# Mutations in a minibinder designed against FtsY

The target was the signal recognition particle receptor FtsY from an unclassified Candidatus Micrarchaeota archaeon.

Target sequence: MFTGSVTIGEGEVQPLFDDLRIALLESDVSLDTTEYLIGDLHRRLVGRQIARGQVNDAVKNEVKLALLDLFGGKKDFLKEASGKTKPVKILFLGPNGAGKTTTIAKMAFLLQQKGFKSVIAASDTFRAAAIEQAALHGEKLGVKVIKHQYGADPAAVAFDAIAHAKAEKIDFVLIDTAGRQDTNVNLIKEMEKINRVIQPDYKIFVGESIAGHALIEQAKKFHETVGLDGLVLTKLDADAKGGTAFSIAHDLKTPILFIGMGQEYGDLKPFDPEWLVNNVLS

Starting binder sequence: SELERFIRRVRLFYKVMAEEYGKEFAELDGKMSPELQEERAEKAWEVKAEVVEKLEKVGDDEEEQRRIINEGLRKLLDEFREKYEEAEREAR

In silico complex, binder last:
Amino acid sequence: MFTGSVTIGEGEVQPLFDDLRIALLESDVSLDTTEYLIGDLHRRLVGRQIARGQVNDAVKNEVKLALLDLFGGKKDFLKEASGKTKPVKILFLGPNGAGKTTTIAKMAFLLQQKGFKSVIAASDTFRAAAIEQAALHGEKLGVKVIKHQYGADPAAVAFDAIAHAKAEKIDFVLIDTAGRQDTNVNLIKEMEKINRVIQPDYKIFVGESIAGHALIEQAKKFHETVGLDGLVLTKLDADAKGGTAFSIAHDLKTPILFIGMGQEYGDLKPFDPEWLVNNVLS
Amino acid sequence: SELERFIRRVRLFYKVMAEEYGKEFAELDGKMSPELQEERAEKAWEVKAEVVEKLEKVGDDEEEQRRIINEGLRKLLDEFREKYEEAEREAR
Repeated sequence: MFTGSVTIGEGEVQPLFDDLRIALLESDVSLDTTEYLIGDLHRRLVGRQIARGQVNDAVKNEVKLALLDLFGGKKDFLKEASGKTKPVKILFLGPNGAGKTTTIAKMAFLLQQKGFKSVIAASDTFRAAAIEQAALHGEKLGVKVIKHQYGADPAAVAFDAIAHAKAEKIDFVLIDTAGRQDTNVNLIKEMEKINRVIQPDYKIFVGESIAGHALIEQAKKFHETVGLDGLVLTKLDADAKGGTAFSIAHDLKTPILFIGMGQEYGDLKPFDPEWLVNNVLS
Repeated sequence: SELERFIRRVRLFYKVMAEEYGKEFAELDGKMSPELQEERAEKAWEVKAEVVEKLEKVGDDEEEQRRIINEGLRKLLDEFREKYEEAEREAR
């Protein structure tokens, strides 16, 4: 005769933890993050009394909650940012090829759809094609792009964009910088120079989700050097499971703000942790 | 501070690059394949780092600083003009 409840023991959850461990590792979640999550679930579940017939659903719910807790809740970046003193200055960082310039254009589009004005600083000054790419995006969107000649000081371009935004009462300044591997002390000093001169309100790292472990190492280095306020994960539509996001949340104190899901200007979406957790658990 | 001295040296580098070499680099980039343009941009960062390091050793002599900057930038320009000309010969 059942009493209507059971106490969850280690034997009951071990097969689930084994299966979850495999699923997380197969989704490219790091070993450290996977073991952290398994340990957290152990603490949540073992010794708990659950109504008979509800154990499976209760376990599933605790798994979902544990995964969601890695992200620290949903963030509304645009609501927070729009409350700051204007112009709001956003410095975008990250390697070449991560889609940084396209992400900036998508952000400008998103701001425009929300009724905000923005200006783009074309501060990737060693690449004429990058300056032209930024200018082309500005033309398509009706967004001003501040640019100088090839070889100009990136900080000077950004400074002029801020001055323009103040004069024209523009809400946001979006600053595009050169992308580099973070292995050179002088490149780190260049970022410190830009950070000091501009004093951006936000420093946002743009990285490809499919770069996996390399993305985490790059973001961690920038975070330690200049401090990051948020991340954008691009090309998530090419990432089968999206497990890198869990490792990023565990290893970095920096929230994921947006994800890039395709090639259109509307394909930059605010990050929704529930969407990702449901995708991994499906 | 050390950061302020670094900023001044870097500003001089950018000034010389933009004012004395910017047109030539832009013209060369306009001829090169996208792959060569990217390679040149990456090399430019290496050259900047090398030049700025040398400037740390020279004190406040602006003429010597400019000489070091010009040496690095001309070498970069010549290197990629040669790579472009070689790529054109191979495409024939």

All structures and mutational effects below were predicted by computation, and none was measured experimentally.

Trial 1. Leu3Met, Phe25Thr and Glu46Asp in the binder left predicted affinity essentially unchanged. In the binder's first helix, Met3 kept the contact with target Arg196 and Thr25 that with target Tyr150. In the second helix, Asp46 turned a marginal contact with target Arg180 into a salt bridge, without net benefit. The starting design remained the template, the best design so far and the basis for the next trial.

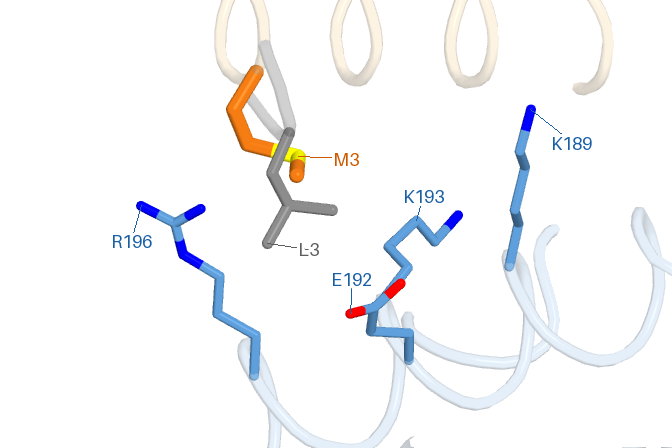
Leu3Met near target Lys189, Glu192, Lys193 and Arg196, with the old side chain in gray, the new one in orange and target residues in blue. Dashes in these pictures mark polar contacts in a single prediction; the text follows the consensus of the predictions, so the two can differ.

Trial 2. Phe6Glu, in the first helix, was neither favored nor disfavored by the calculation. Phe6 had rested against target Lys189, whereas Glu6 only grazed Lys193. Binder Leu3, Val10 and Tyr14 also lost contacts, which suggested that these contributed little. The template was unchanged.

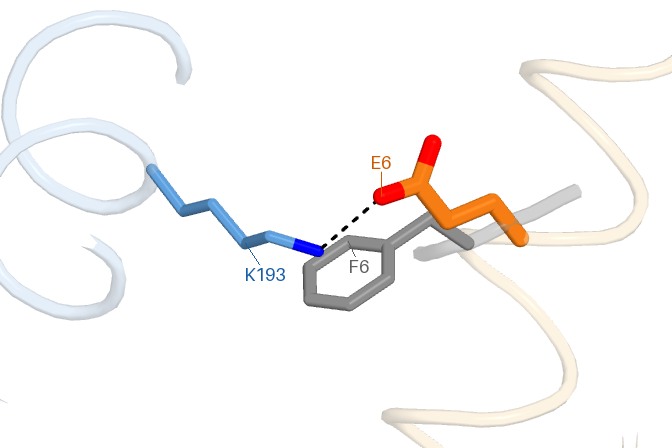
Phe6Glu near target Lys193, with the old binder laid onto the new pose.

Trial 3. Phe6Glu, Tyr14Phe and Lys48Phe together increased predicted affinity. The binder shifted, and Glu6 now lay against target Lys193 and formed a salt bridge with Arg196. Tyr14 had hydrogen-bonded to target Glu190, and Lys48, in the second helix, had formed a salt bridge with it. Both phenylalanines gave up those bonds and reached target Ile194, while binder Trp45 gained Met191 and Ile194. A larger hydrophobic cluster probably outweighed the lost polar bonds, although this trial did not separate the mutations. The variant became the template.

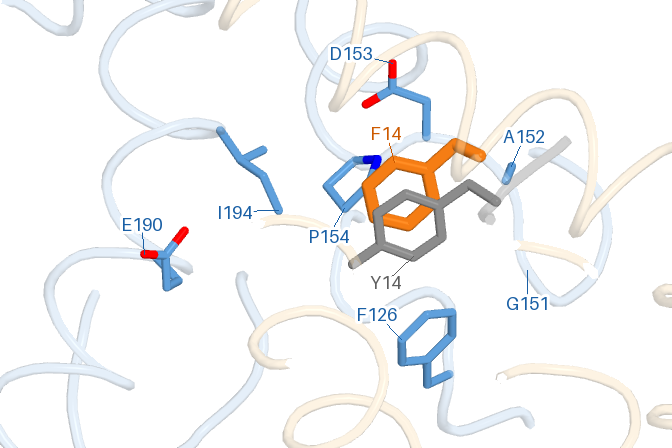
Tyr14Phe among target Phe126, Gly151, Ala152, Asp153, Pro154, Glu190 and Ile194.

Trial 4. With Arg40Tyr, Ala44Ser and Phe48His, all in the second helix, predicted binding was much weaker. In the template, Arg40 had hydrogen-bonded to target Tyr150 and the Phe126 backbone, Ala44 had touched Phe126, and Phe48 had covered Glu190 and Ile194. The variant could not be placed reliably on the target. Added polarity beside hydrophobic residues was a possible cause, but no single mutation could be blamed. None was kept.

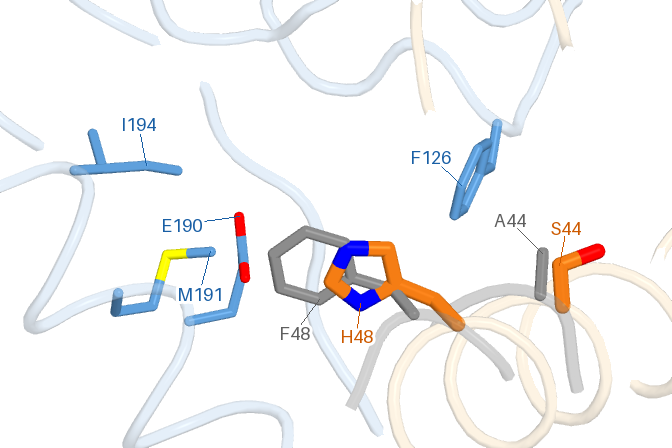
Phe48His and Ala44Ser near target Phe126, Glu190, Met191 and Ile194.

Trial 5. The reversion Phe14Tyr sharply decreased predicted affinity. Tyrosine still contacted target Phe126, Ala152, Asp153 and Pro154, but exchanged Ile194 for Glu190 without regaining its original hydrogen bond. Binder Trp45 also lost target Met191. The hydroxyl group apparently fitted poorly in the hydrophobic cluster, and this single mutation showed that the template depended on Phe14, which was retained.

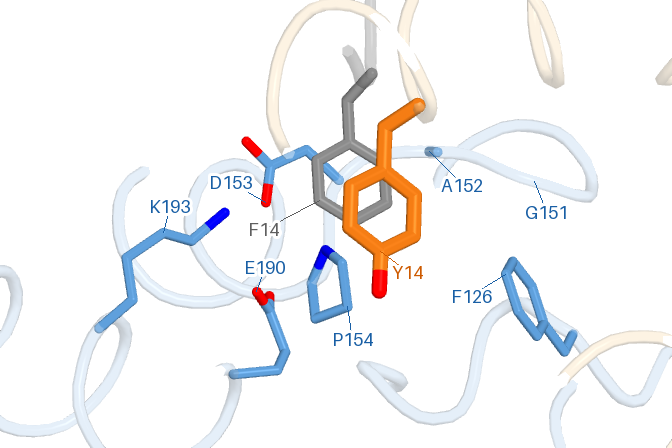
Phe14Tyr among target Phe126, Gly151, Ala152, Asp153, Pro154, Glu190 and Lys193.

Trial 6. Glu38Asp, Ala44Gly and Val52Ala, each shortening a residue in the second helix, were disfavored by the calculation. Asp38 kept the salt bridge to target Arg127 but lost the accompanying packing. Gly44 scarcely reached target Phe126, and Ala52 touched Glu190 where valine had touched Lys193. Looser packing may have been responsible, as may glycine's tendency to destabilize helices. The template stood.

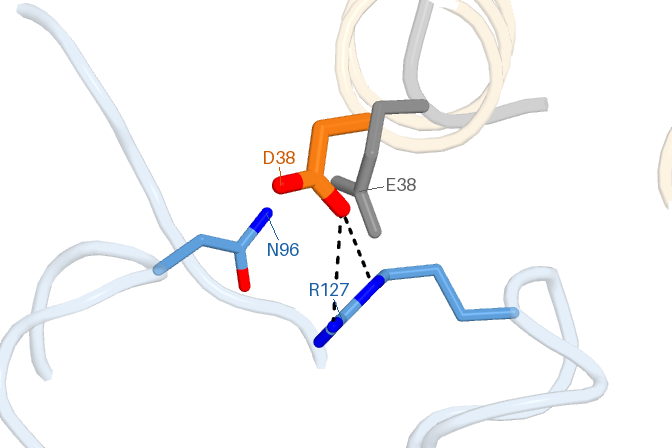
Glu38Asp near target Asn96 and Arg127.

Trial 7. Predicted binding was far weaker with Phe14Leu and Ala44Tyr, and no dependable model of the complex emerged. Both original residues had contacted target Phe126. Leucine may have underfilled the space occupied by the Phe14 ring, and tyrosine may have been too bulky for the site of Ala44. Either could have caused the loss, and both were discarded.

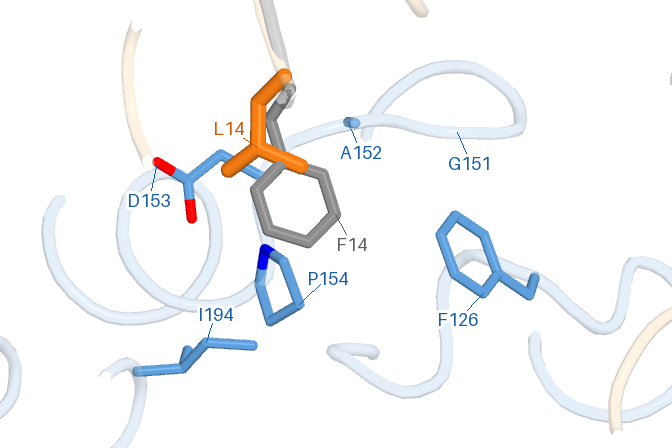
Phe14Leu, laid onto the template's pose, among target Phe126, Gly151, Ala152, Asp153, Pro154 and Ile194.

Trial 8. Phe25Trp, Ala41Tyr and Glu46Trp decreased predicted affinity. Trp25 lay against target Tyr150, as phenylalanine had. Tyr41 kept the alanine's contacts with target Phe126 and Arg127 and added hydrogen bonds to Asp124 and the Gly179 backbone. Trp46 settled against target Asn184 and Leu187, where glutamate had made little contact. These gains did not explain the outcome, although the larger rings may have disturbed their neighbors, since binder Met17 lost Tyr150 and Glu38 lost its packing against Arg127. The template was retained.

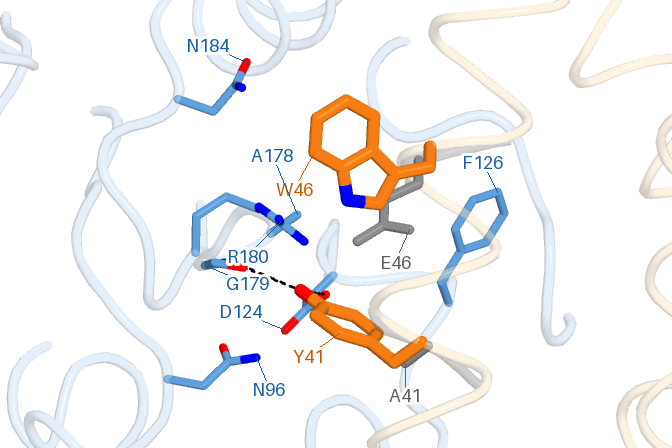
Ala41Tyr and Glu46Trp near target Asn96, Asp124, Phe126, Ala178, Gly179, Arg180 and Asn184.

Trial 9. The calculation disfavored Glu42Leu with Glu53Lys. Both glutamates, in the second helix, had been at the margin of the interface. Leu42 rested against target Arg180, while Lys53 found no lasting partner, and binder Val52 lost target Lys193. Removing negative charge near these basic target residues may have been costly, but the contacts gave no clear explanation. Neither mutation was carried forward.

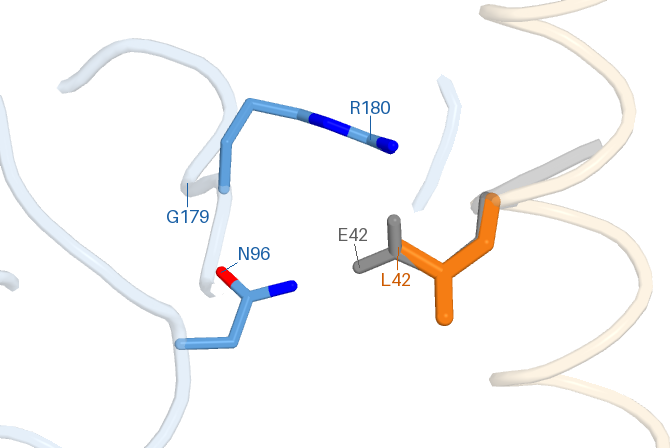
Glu42Leu near target Asn96, Gly179 and Arg180.

Trial 10. Ala49Glu caused a large decrease in predicted affinity. The alanine, in the second helix, had sat against target Glu190. The glutamate instead formed a salt bridge with target Arg180 and a hydrogen bond with Asn184, while binder Phe14 lost Ile194 and Ala41 lost Phe126. A longer, acidic side chain beside Glu190 probably unsettled the hydrophobic cluster by more than its new bonds could offset. Ala49 was kept.

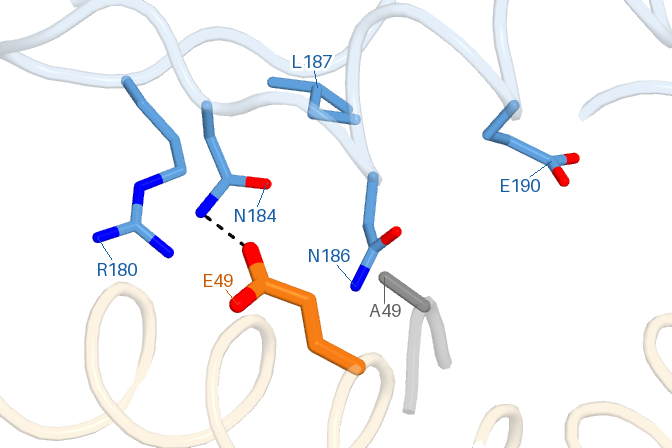
Ala49Glu near target Arg180, Asn184, Asn186, Leu187 and Glu190.

Trial 11. Phe14Trp with Glu42Lys was strongly disfavored by the calculation. Trp14 hydrogen-bonded to target Glu190 but lost Ile194, and Lys42 only brushed Asp182. The binder shifted, so that Trp45 lost target Met191 and Glu6 left its salt bridge with Arg196 for a position near the like-charged Glu192. The resemblance to trial 5 suggested that a larger ring bearing a polar group was unsuitable at position 14, although Lys42 may have contributed. The template was unchanged.

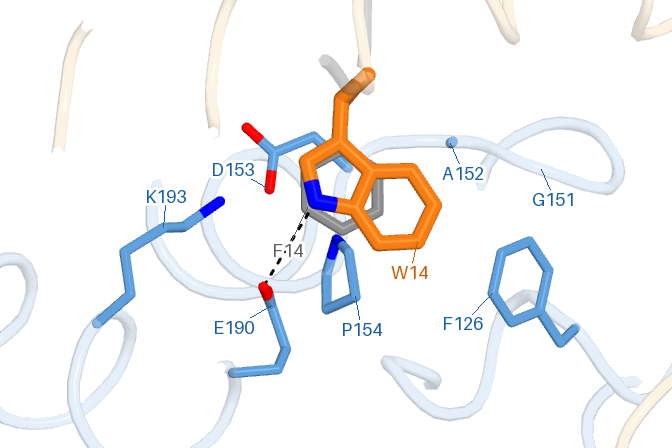
Phe14Trp among target Phe126, Gly151, Ala152, Asp153, Pro154, Glu190 and Lys193.

Trial 12. Phe48Trp made predicted binding much weaker. Phenylalanine had fitted against target Glu190 and Ile194, whereas the position of the tryptophan variant on the target was uncertain. Together with the histidine variant of trial 4, this suggested a site sensitive to ring size or polarity. Phe48 stayed in the template.

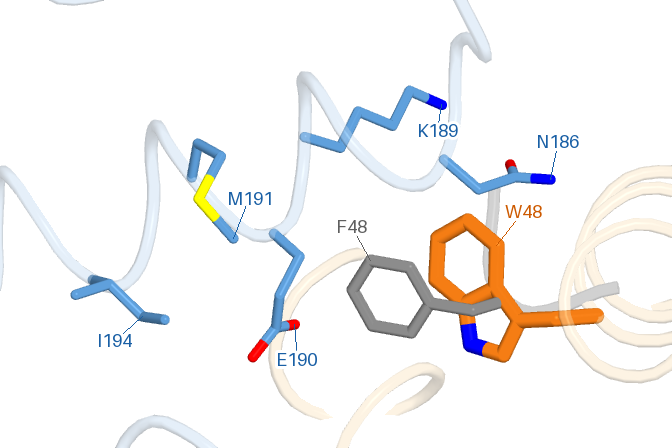
Phe48Trp near target Asn186, Lys189, Glu190, Met191 and Ile194.

Trial 13. Ala18Gln and Asp29Glu, both in the first helix, made predicted binding stronger. The original residues had hardly reached the target. Gln18 hydrogen-bonded to the backbone of target Tyr150 and Gly151 and touched Ala152, while Glu29 hydrogen-bonded to the Ala128 backbone and lay against Tyr150. Binder Arg40 lost its contacts with Phe126 and Tyr150. Longer polar side chains appeared to suit the exposed backbone of these target segments, though their separate contributions were unresolved. Both entered the template.

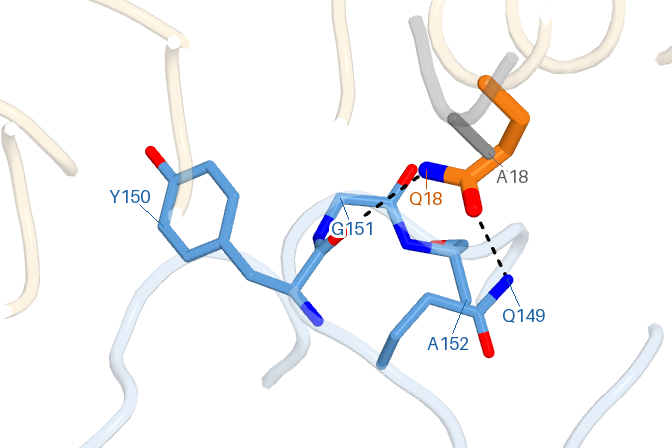
Ala18Gln beside target Gln149, Tyr150, Gly151 and Ala152.

Trial 14. Predicted affinity increased with Glu38Gly. The glutamate had formed a hydrogen bond with target Asn96 and a salt bridge with Arg127, whereas glycine made almost no contact. However, binder Gln37 gained a hydrogen bond to the backbone of target Ala129, and Gln18 gained contact with Gly151. Removing the side chain may have let the binder seat more closely, which the aspartate of trial 6, still paired with Arg127, need not have allowed. This variant became the template.

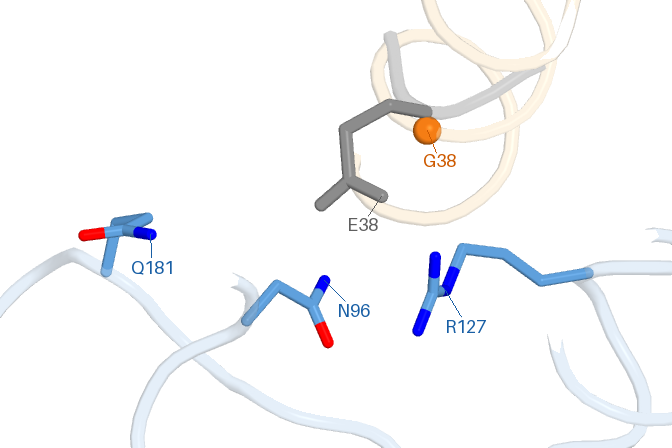
Glu38Gly near target Asn96, Arg127 and Gln181.

Trial 15. Ala26Leu, in the first helix, weakened predicted binding. Both residues contacted target Tyr150. With leucine, binder Met17 gained target Phe126, but Gln37 lost its hydrogen bond to Ala129. The larger side chain probably held this part of the binder slightly away from the target, and Ala26 was retained.

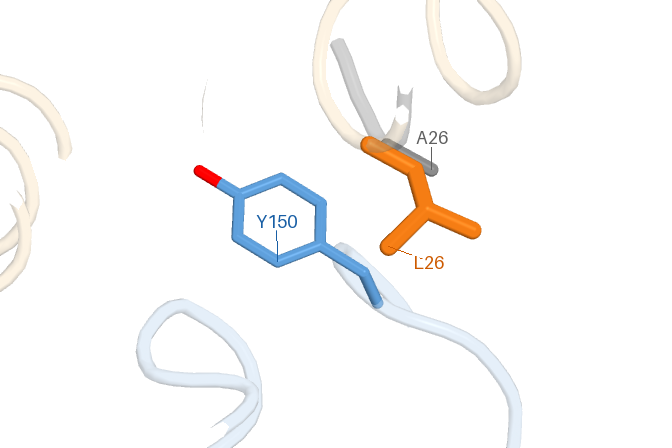
Ala26Leu beside target Tyr150.

Trial 16. The calculation strongly disfavored Glu29Ile and gave no trustworthy arrangement of the complex. Glu29 had contacted target Ala128 and Tyr150 and hydrogen-bonded to the Ala128 backbone. The branched, nonpolar isoleucine side chain could not make that bond, which probably helped anchor the binder. The mutation was not adopted.

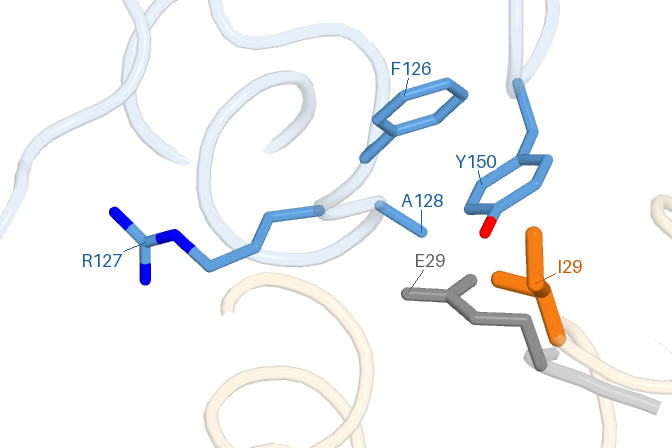
Glu29Ile, laid onto the template's pose, near target Phe126, Arg127, Ala128 and Tyr150.

The best design overall came from trial 14 and carried Phe6Glu, Tyr14Phe, Ala18Gln, Asp29Glu, Glu38Gly and Lys48Phe. Its interface was modelled with confidence, and its predicted binding was much stronger than that of the starting design.

Final binder sequence: SELEREIRRVRLFFKVMQEEYGKEFAELEGKMSPELQGERAEKAWEVFAEVVEKLEKVGDDEEEQRRIINEGLRKLLDEFREKYEEAEREAR

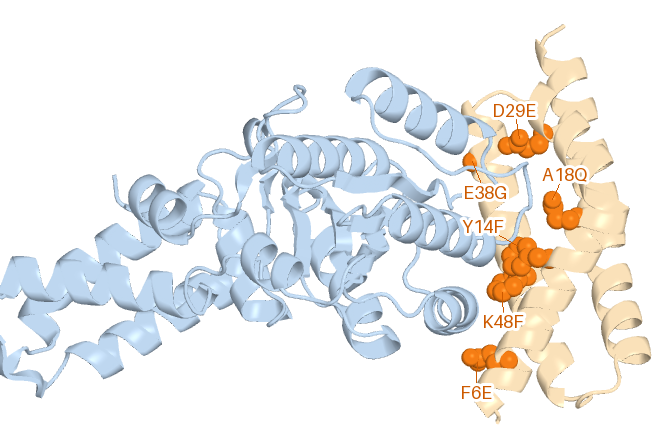
The final complex, with the target in pale blue, the binder in pale orange and side chains that differ from the start as orange spheres.

The predictions favored a hydrophobic center, with binder Phe14, Trp45 and Phe48 covering target Phe126, Pro154, Met191 and Ile194. Phenylalanine was preferred to tyrosine at position 14 and to tryptophan at position 48, while Trp45 was never varied. Around this center, the calculation favored long polar side chains that reached the target backbone, Gln18 at Tyr150 and Gly151 and Glu29 at Ala128. An acidic residue at position 6 complemented target Lys193 and Arg196, although it brought no gain alone.

Small residues were favored at binder positions 26, 38 and 49, and alanine also remained at 41 and 44, where replacements were tested only in combination. The changes to avoid, according to the predictions, were bulkier or more polar rings in the center, isoleucine at position 29, and new salt bridges or hydrogen bonds obtained at the expense of packing against target Phe126 and Ile194.